The site on this pyridoxamine 5'-phosphate oxidase-related protein from Bacillales poses a problem of mixed chemistry. Aromatic and aliphatic side chains lie among loops rich in aspartate, serine and threonine, with arginines close by. A binder has to cover the greasy parts while replacing the hydrogen bonds that the polar parts would otherwise make with water.

The target sequence is: MKIIRDRGEVDMEKLLKKSLFAHLATVEENVPRDSPVWFLWEEGKLWIIGDVNTDSFPRRIEAEPQCAVGIVEYDQRTGKVIHIGFRGAGEVVSFDQDRANRLLTRYLGADQDKWDPRFTSFGKTAILISITPETVVVRDQSYKVLE

The starting design, an 80-residue minibinder, is: QVTVEDARAEGVEFDDGQFNGALFSHLLEFSEEAKAQGLSAEATYQAYKAKYPNTDEFDDELLRAILRVLFGLPADELSQ

Predicted starting complex, target first:
């Protein structure tokens, strides 16, 4: 994995633990598709929950593994703008309830009694997408908020 | 057993949003319990809302469509 940093000191690992949306870019027959998804950064990979029957990105990744992932943190109050762009290969792998729970905890919080009940009922068609980054670009585009 | 494909054939429209599969699996499990109790599709919907009252912003039309198809009814009667 090659990491390219545009402006110095962004802590990529800390940013990737935030409950941001990832924009998963996939291709089918040379047509790009953007899928906003929840993600987990773990073991040097991006992990995404999917379902082979209701989501279309699993079949697109099986046909064309090359994908890209964009993640943006923006805080209008402070002028913070961080872009992370991944390019690499995706793979459809078996569902792992423990990994899925770690992913879901980042968005839903630690108290599972407060989760929407759908998130406790993954069936046999649930899968994970595993994205192995080949390149990662980290860009600090922050600006000064004037008084 | 009713599948997502069967539900689509009966007129259920899943959007492109993540987690619709998890929603379907959850409602399948809930409906099996409700059927064992002899509930109708509408009674099951009411029981679901009573058990999970914090889902008020849940898409009620999608919820009803899935439950109706799981009970062998057409999805297109949701607004009734």
């Amino acid at each position: 994995m090659k990491i390219i940093r545009d402006r110095g000191e962004v802590d990529m690992e800390k940013l990737l633990k935030k409950s941001l949306f990832a924009h998963l870019a996939t291709v089918e027959e040379n047509v790009p598709r953007d899928s906003p998804v929840w993600f987990l950064w773990e073991e040097g990979k991006l992990w995404i929950i999917g379902d082979v029957n209701t989501d279309s990105f699993p079949r697109r990744i099986e046909a064309e593994p090359q994908c890209a992932v964009g993640i943006v943190e923006y805080d209008q109050r402070t002028g913070k703008v961080i872009h992370i762009g991944f390019r690499g290969a995706g793979e459809v792998v078996s569902f792992d309830q423990d990994r899925a729970n770690r992913l879901l905890t980042r968005y839903l919080g630690a108290d599972q009694d407060k989760w929407d009940p759908r998130f406790t009922s993954f069936g046999k068609t649930a899968i994970l997408i595993s994205i192995t980054p080949e390149t990662v670009v980290v860009r600090d585009q922050s600006y000064k908020v004037l008084e | 057993q009713v599948t997502v494909e069967d539900a689509r054939a009966e007129g259920v429209e899943f959007d492109d949003g993540q987690f619709n599969g998890a929603l379907f699996s959850h409602l399948l499990e809930f409906s099996e319990e409700a059927k064992a109790q002899g509930l109708s599709a509408e009674a099951t919907y009411q029981a679901y809302k009573a058990k999970y009252p914090n889902t008020d912003e849940f898409d009620d039309e999608l919820l009803r469509a899935i439950l109706r198809v799981l009970f062998g009814l057409p999805a297109d009667e949701l607004s009734q």

All the structures and effects on binding described here are a prediction model's presumably reasonable guesses, and none has been measured.

At the outset, the binder's Phe19 reaches from a loop to the target's Trp38, Ile49, Leu104, Phe119 and Phe122. Beside it, Gln18 packs against the target's Val37 and hydrogen-bonds to the backbone of Trp38 and Ile49. The binder's second helix runs past the target's Thr54 and the stretch from Pro117 to Phe122, while its first helix meets Asn53 and Thr54. Each mutant is made from the best design so far, initially this one, and compared with it. Replacements are always in the binder.

Asn20→Leu leaves the predicted binding about where it was. The asparagine, in the second helix, packs against the target's Thr54, whereas leucine only grazes it. Elsewhere, the binder's Phe14 settles on Thr54 and its Asp59 forms a salt bridge with the target's Arg118, while its His26 loses a hydrogen bond to the target's Ser121. These changes may roughly cancel, and the replacement is not kept.

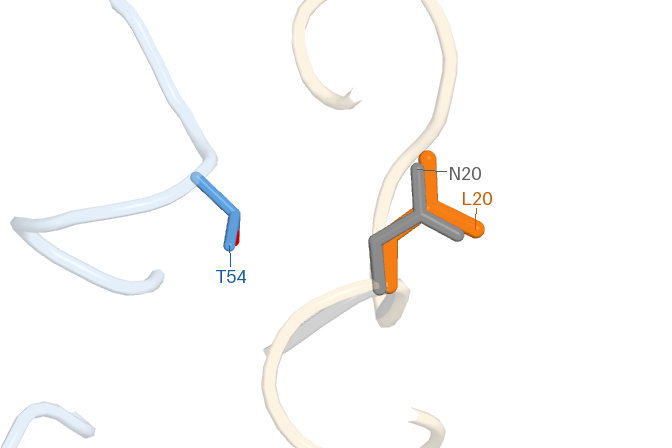
Asn20→Leu beside the target's Thr54, with the old side chain in gray, the new one in orange and target residues in blue. Here and below, any dashes link polar atoms that lie close in one sampled model; only those that persist from model to model count as bonds in the text.

His26→Glu is predicted to weaken binding greatly. Histidine, farther along the same helix, lies against the target's Pro117, Arg118 and Ser121 and hydrogen-bonds to the serine. With glutamate, the model cannot place the binder reliably. A carboxylate might seem a natural partner for Arg118, but it offers no flat ring to lay against proline and is costly to strip of water. Since the previous mutant loses the hydrogen bond without harm, the packing or the charge is the likelier explanation.

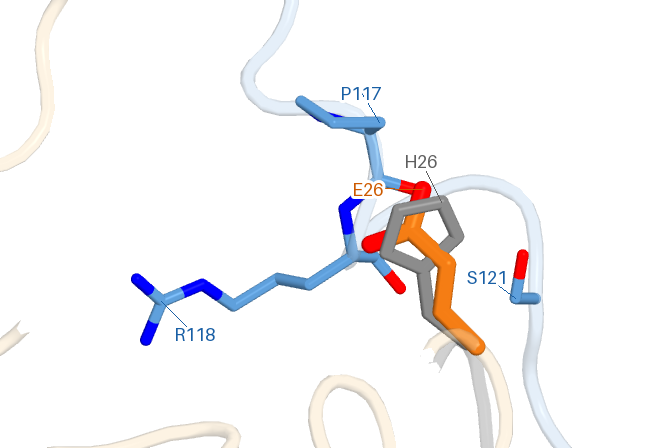
His26→Glu laid onto the earlier design's pose, with the target's Pro117, Arg118 and Ser121.

Arg8→Met ranks about level with the starting design and is set aside. The arginine, in the first helix, donates a hydrogen bond to the backbone of the target's Asn53, which methionine cannot do and only brushes past. Again the binder's Asp59 gains its salt bridge and His26 loses its hydrogen bond. The bond from Arg8 seems dispensable, or at least easily offset.

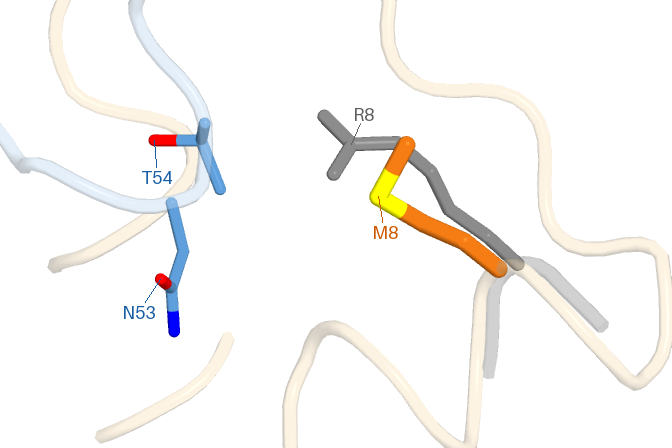
Arg8→Met near the target's Asn53 and Thr54.

For Tyr45→Arg, the predicted effect is negative. Neither side chain, in the third helix, keeps any regular contact with the target. The hydrogen bond from the binder's His26 disappears, but it also does so in the neutral mutants, so the contacts do not explain the result. The tyrosine, which stays, may help support the binder's own fold.

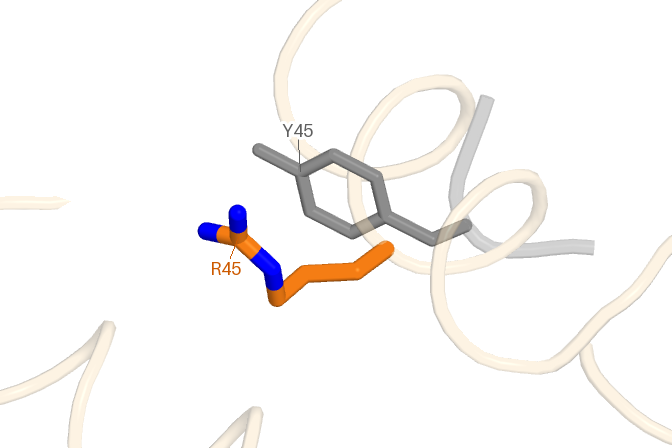
Tyr45→Arg, with no target residue close enough to be drawn.

Gly21→Asp + Thr55→Val + Phe58→Leu scores far below the starting design, and no trustworthy pose emerges. The binder's Gly21 hydrogen-bonds through its backbone to the target's Thr54. Its Thr55 and Phe58 only skim the target, both at Asp116 and respectively at Pro117 and Arg118. Adding a charged side chain where a backbone approaches so closely is a plausible cause, especially near the target's Asp51, but the three replacements cannot be separated.

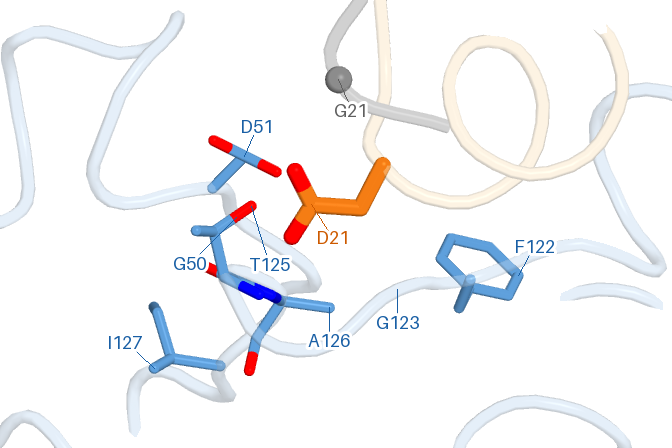
Gly21→Asp laid onto the earlier design's pose, with target residues including Asp51, Phe122 and Gly123.

Arg8→Glu + Ser25→Asp + Phe58→His is computed to be unfavorable. The binder's Glu8 gives up the hydrogen bond to the target's Asn53, and His58 loses the light contact that phenylalanine had. At position 25 in the second helix, serine lightly touches the target's Ser121 to Gly123. Aspartate gains a hydrogen bond to the Gly123 backbone but sits close to the target's Asp51, and the binder's Asp59 also approaches the target's Asp116. Repulsion between these acids may outweigh the gains, though no single replacement can be blamed.

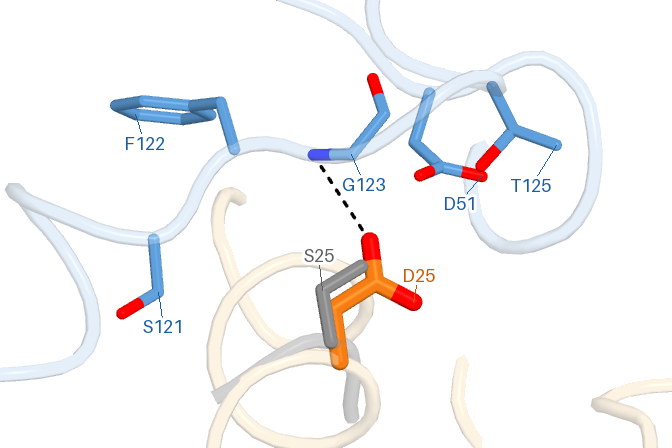
Ser25→Asp among the target's Asp51, Ser121, Phe122 and Gly123.

Arg8→Leu + Phe19→Tyr + Leu23→Ile ranks much lower than the starting design, with no dependable placement on the target. Tyrosine would carry a hydroxyl into the hydrophobic pocket that Phe19 occupies, where it might find neither room nor a partner. Isoleucine branches nearer the backbone than leucine, which could spoil the packing on the target's Arg118. Since methionine is tolerated at position 8, these two are the likelier causes, although neither is isolated.

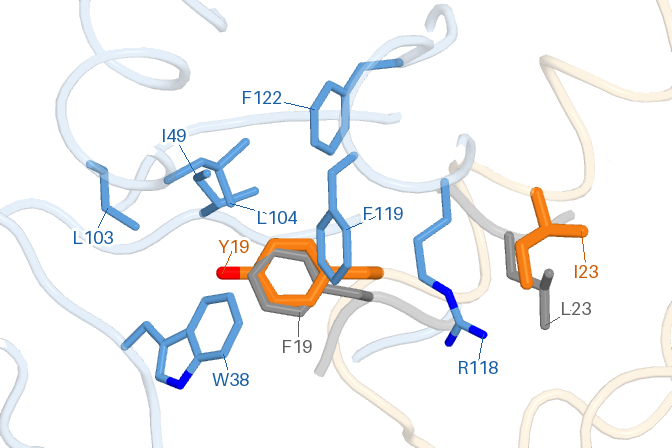
Phe19→Tyr + Leu23→Ile, with target residues including Trp38, Ile49, Leu104, Arg118, Phe119 and Phe122.

The predicted effect of Asp16→Tyr + Glu29→Gly + Tyr52→Trp is negative, and its pose is too uncertain to read. In the starting design, the binder's Asp16 has no lasting target contact, Glu29 just reaches the target's Ser121, and Tyr52 packs from a loop onto the target's Pro117. Tryptophan may be too bulky there, or glycine may loosen the second helix. All three replacements are dropped.

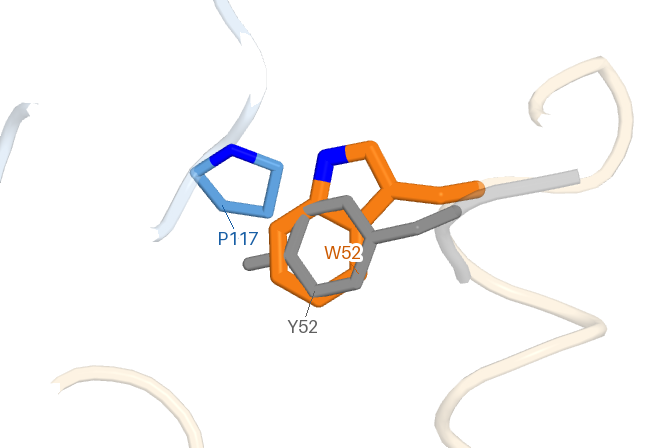
Tyr52→Trp laid onto the earlier design's pose, next to the target's Pro117.

Ala22→Pro + Gln46→Glu + Asp56→Ser is predicted to strengthen binding and becomes the best design so far. Alanine packs only on the target's Phe122, while proline also covers Arg118 and Ser121. Proline is often comfortable in the first turn of a helix, and its ring adds nonpolar surface. Position 46 stays away from the target, and the binder's Ser56 lightly touches the target's Asp116, with one fewer negative charge in that area. The pose also shifts: the binder's Gln18 leaves Val37, Trp38 and Ile49, its Phe14 packs on Thr54, and its Asp16 hydrogen-bonds to the target's Ser35, despite nearing Asp55. The credit belongs to the set as a whole.

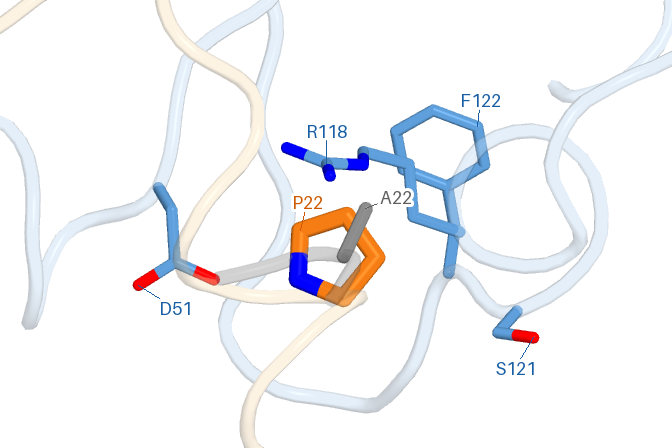
Ala22→Pro with the target's Asp51, Arg118, Ser121 and Phe122.

Gln37→Lys scores above that design and is carried forward. Neither residue, in the second helix, holds a contact with the target, so the interface offers no explanation. The added positive charge might suit a binder so rich in acidic residues.

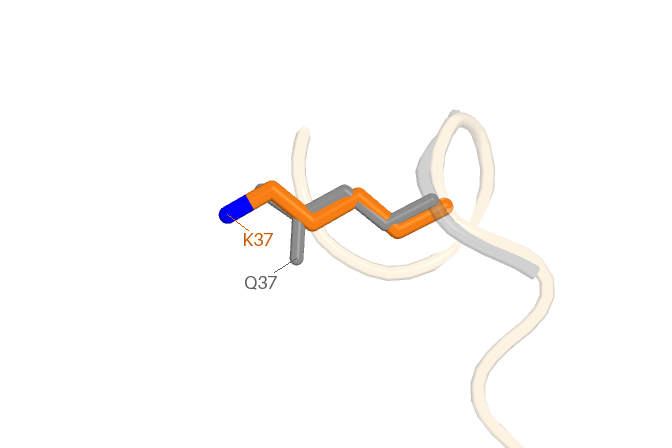
Gln37→Lys, with no target residue within drawing range.

Phe14→Met + Asp16→Gln + Asp59→Gly is computed to be strongly unfavorable. Methionine still packs on the target's Thr54, but the other two positions lose their contacts. In the best design so far, the binder's Asp16 hydrogen-bonds to the target's Ser35 and Ser56, packs against Phe57 and forms a salt bridge with Arg60. The longer, neutral glutamine keeps none of this. Glycine in the fourth helix removes the salt bridge to the target's Arg118, and the binder's Gly17, Gln18 and Phe19 lose contacts too. Both aspartates lie near target acids, yet together they appear to contribute more than that repulsion costs.

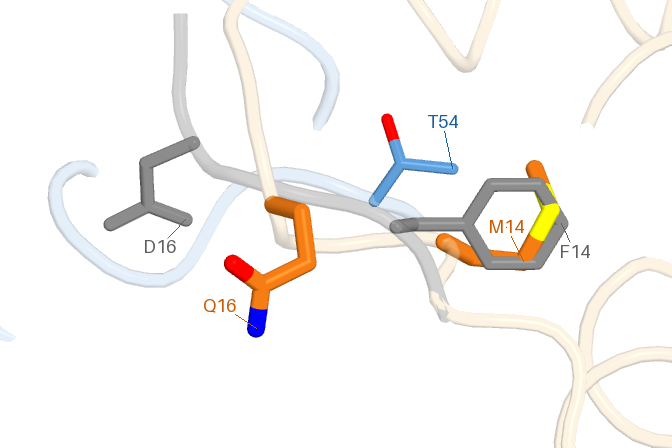
Phe14→Met + Asp16→Gln, with the old binder laid onto the new pose and the target's Thr54 drawn.

Ala7→Val ranks lower than the best design so far. This position in the first helix has no stable target contact with either residue. The binder's loop changes its grip, with Asp16 leaving the target's Ser35 and Gln18 returning to Val37, Trp38 and Ile49. Whether that matters is unclear, and valine may simply suit the helix less well than alanine.

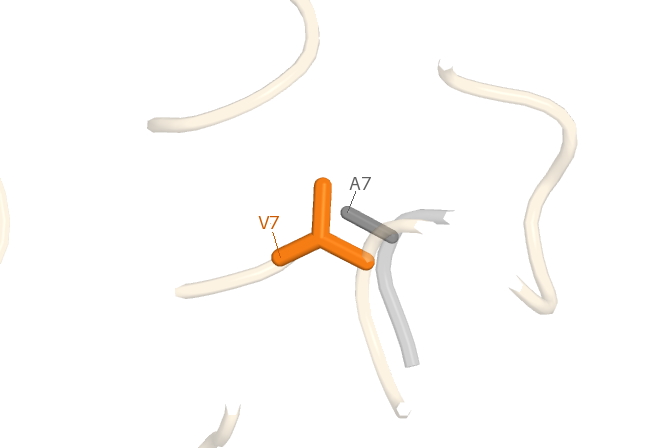
Ala7→Val, with no target residue near enough to show.

With Leu23→Met, the predicted effect is strongly negative. Both side chains pack on the target's Arg118, and the loop again trades the Asp16 contact with Ser35 for those of Gln18. The contacts alone hardly account for so large a drop. Leucine's compact, branched shape may support the arginine's aliphatic stem better than flexible methionine does, so leucine is retained.

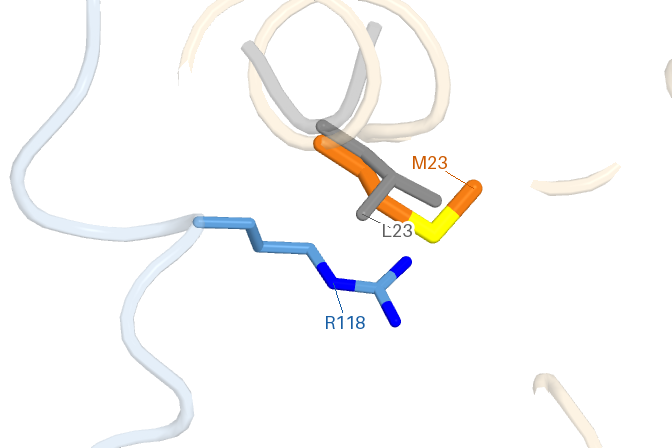
Leu23→Met against the target's Arg118.

Asn20→Lys scores far below the best design so far, and the model finds no convincing pose. Asparagine packs on the target's Thr54, but the earlier leucine largely gave up that contact without penalty, albeit in the starting design. The likelier trouble is lysine's length and charge, which may be hard to accommodate near the target's Arg118 and its hydrophobic neighbors.

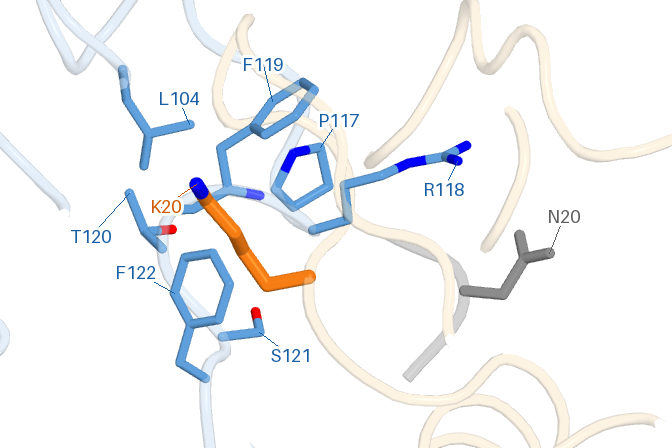
Asn20→Lys laid onto the earlier design's pose, with target residues including Leu104, Arg118, Phe119 and Phe122.

Glu42→Arg is computed to be favorable and is adopted. The position lies in the third helix and makes no persistent target contact before or after. The loop switches from Asp16 toward Gln18 just as it does in two unfavorable mutants, so that switch does not decide the outcome. As with Gln37→Lys, a less negative binder is a possible explanation.

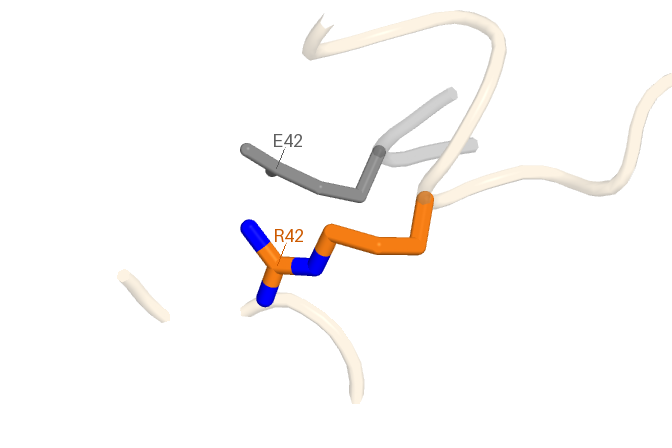
Glu42→Arg, with no target residue close enough to appear.

Ser25→Asn + Glu61→Lys + Ala75→Lys ranks higher than the design carrying Arg42, and all three replacements are kept. Where serine only brushes the target's Ser121, asparagine packs against it and hydrogen-bonds to its backbone, without the charge that aspartate brought near Asp51. The two lysines stay clear of the target and further reduce the binder's net negative charge. The binder's Asp16 returns to Ser35 as Gln18 lets go. The gain could come from the new hydrogen bond, the charge, or both.

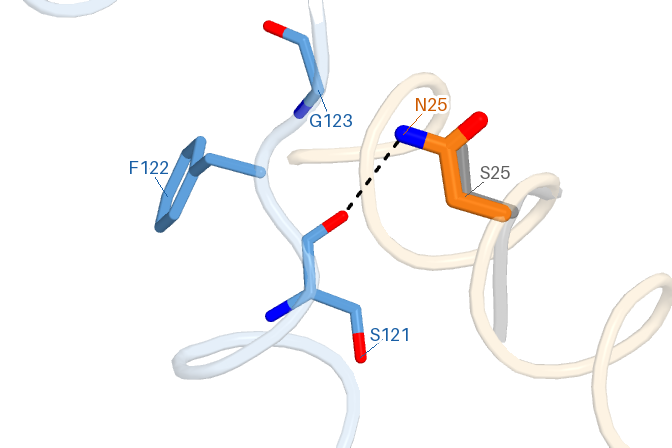
Ser25→Asn beside the target's Ser121, Phe122 and Gly123.

This mutant is the best design overall. It ranks far above the start, and its interface is predicted with confidence. It carries Ala22→Pro + Ser25→Asn + Gln37→Lys + Glu42→Arg + Gln46→Glu + Asp56→Ser + Glu61→Lys + Ala75→Lys.

Its sequence is: QVTVEDARAEGVEFDDGQFNGPLFNHLLEFSEEAKAKGLSARATYEAYKAKYPNTSEFDDKLLRAILRVLFGLPKDELSQ

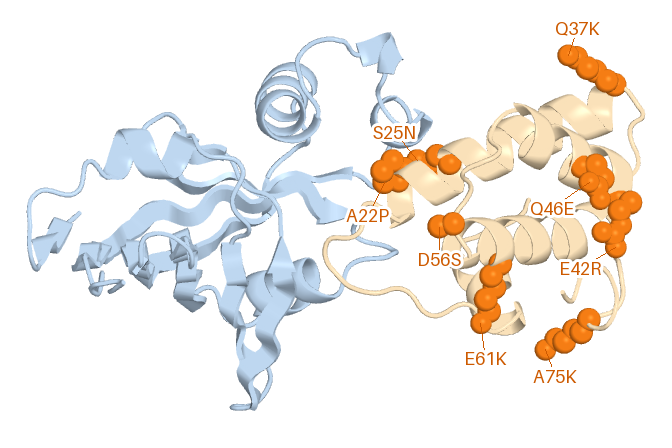
The whole final complex, with the target in pale blue, the binder in pale orange and the side chains that differ from the start as orange spheres.

Against this target, the predictions favor a hydrophobic center with well-placed polar groups around it. The binder's Phe19 fills the pocket of Trp38, Ile49, Leu104, Phe119 and Phe122. The second helix presents glycine at 21 for a close backbone approach to Thr54, proline at 22 on Ser121 and Phe122, leucine at 23 on Arg118, and a neutral amide at 25 for the Ser121 backbone. The rings of His26 and Tyr52 cover the target's Pro117, while Val4, Phe14 and Asn20 gather around Thr54. The binder's Asp16 and Asp59 pair with the target's Arg60 and Arg118. Several of these preferences rest on combined replacements, whereas those for Leu23 and His26 are tested singly.

The predictions disfavor glutamate at 26, methionine at 23 and lysine at 20. More tentatively, they argue against a hydroxyl in the pocket, acids at 21 or 25 near the target's Asp51, and removing both salt-bridging aspartates. Away from the interface they favor added positive charge at some positions, such as 37 and 42, but not at the expense of Tyr45, and they prefer alanine to valine at 7.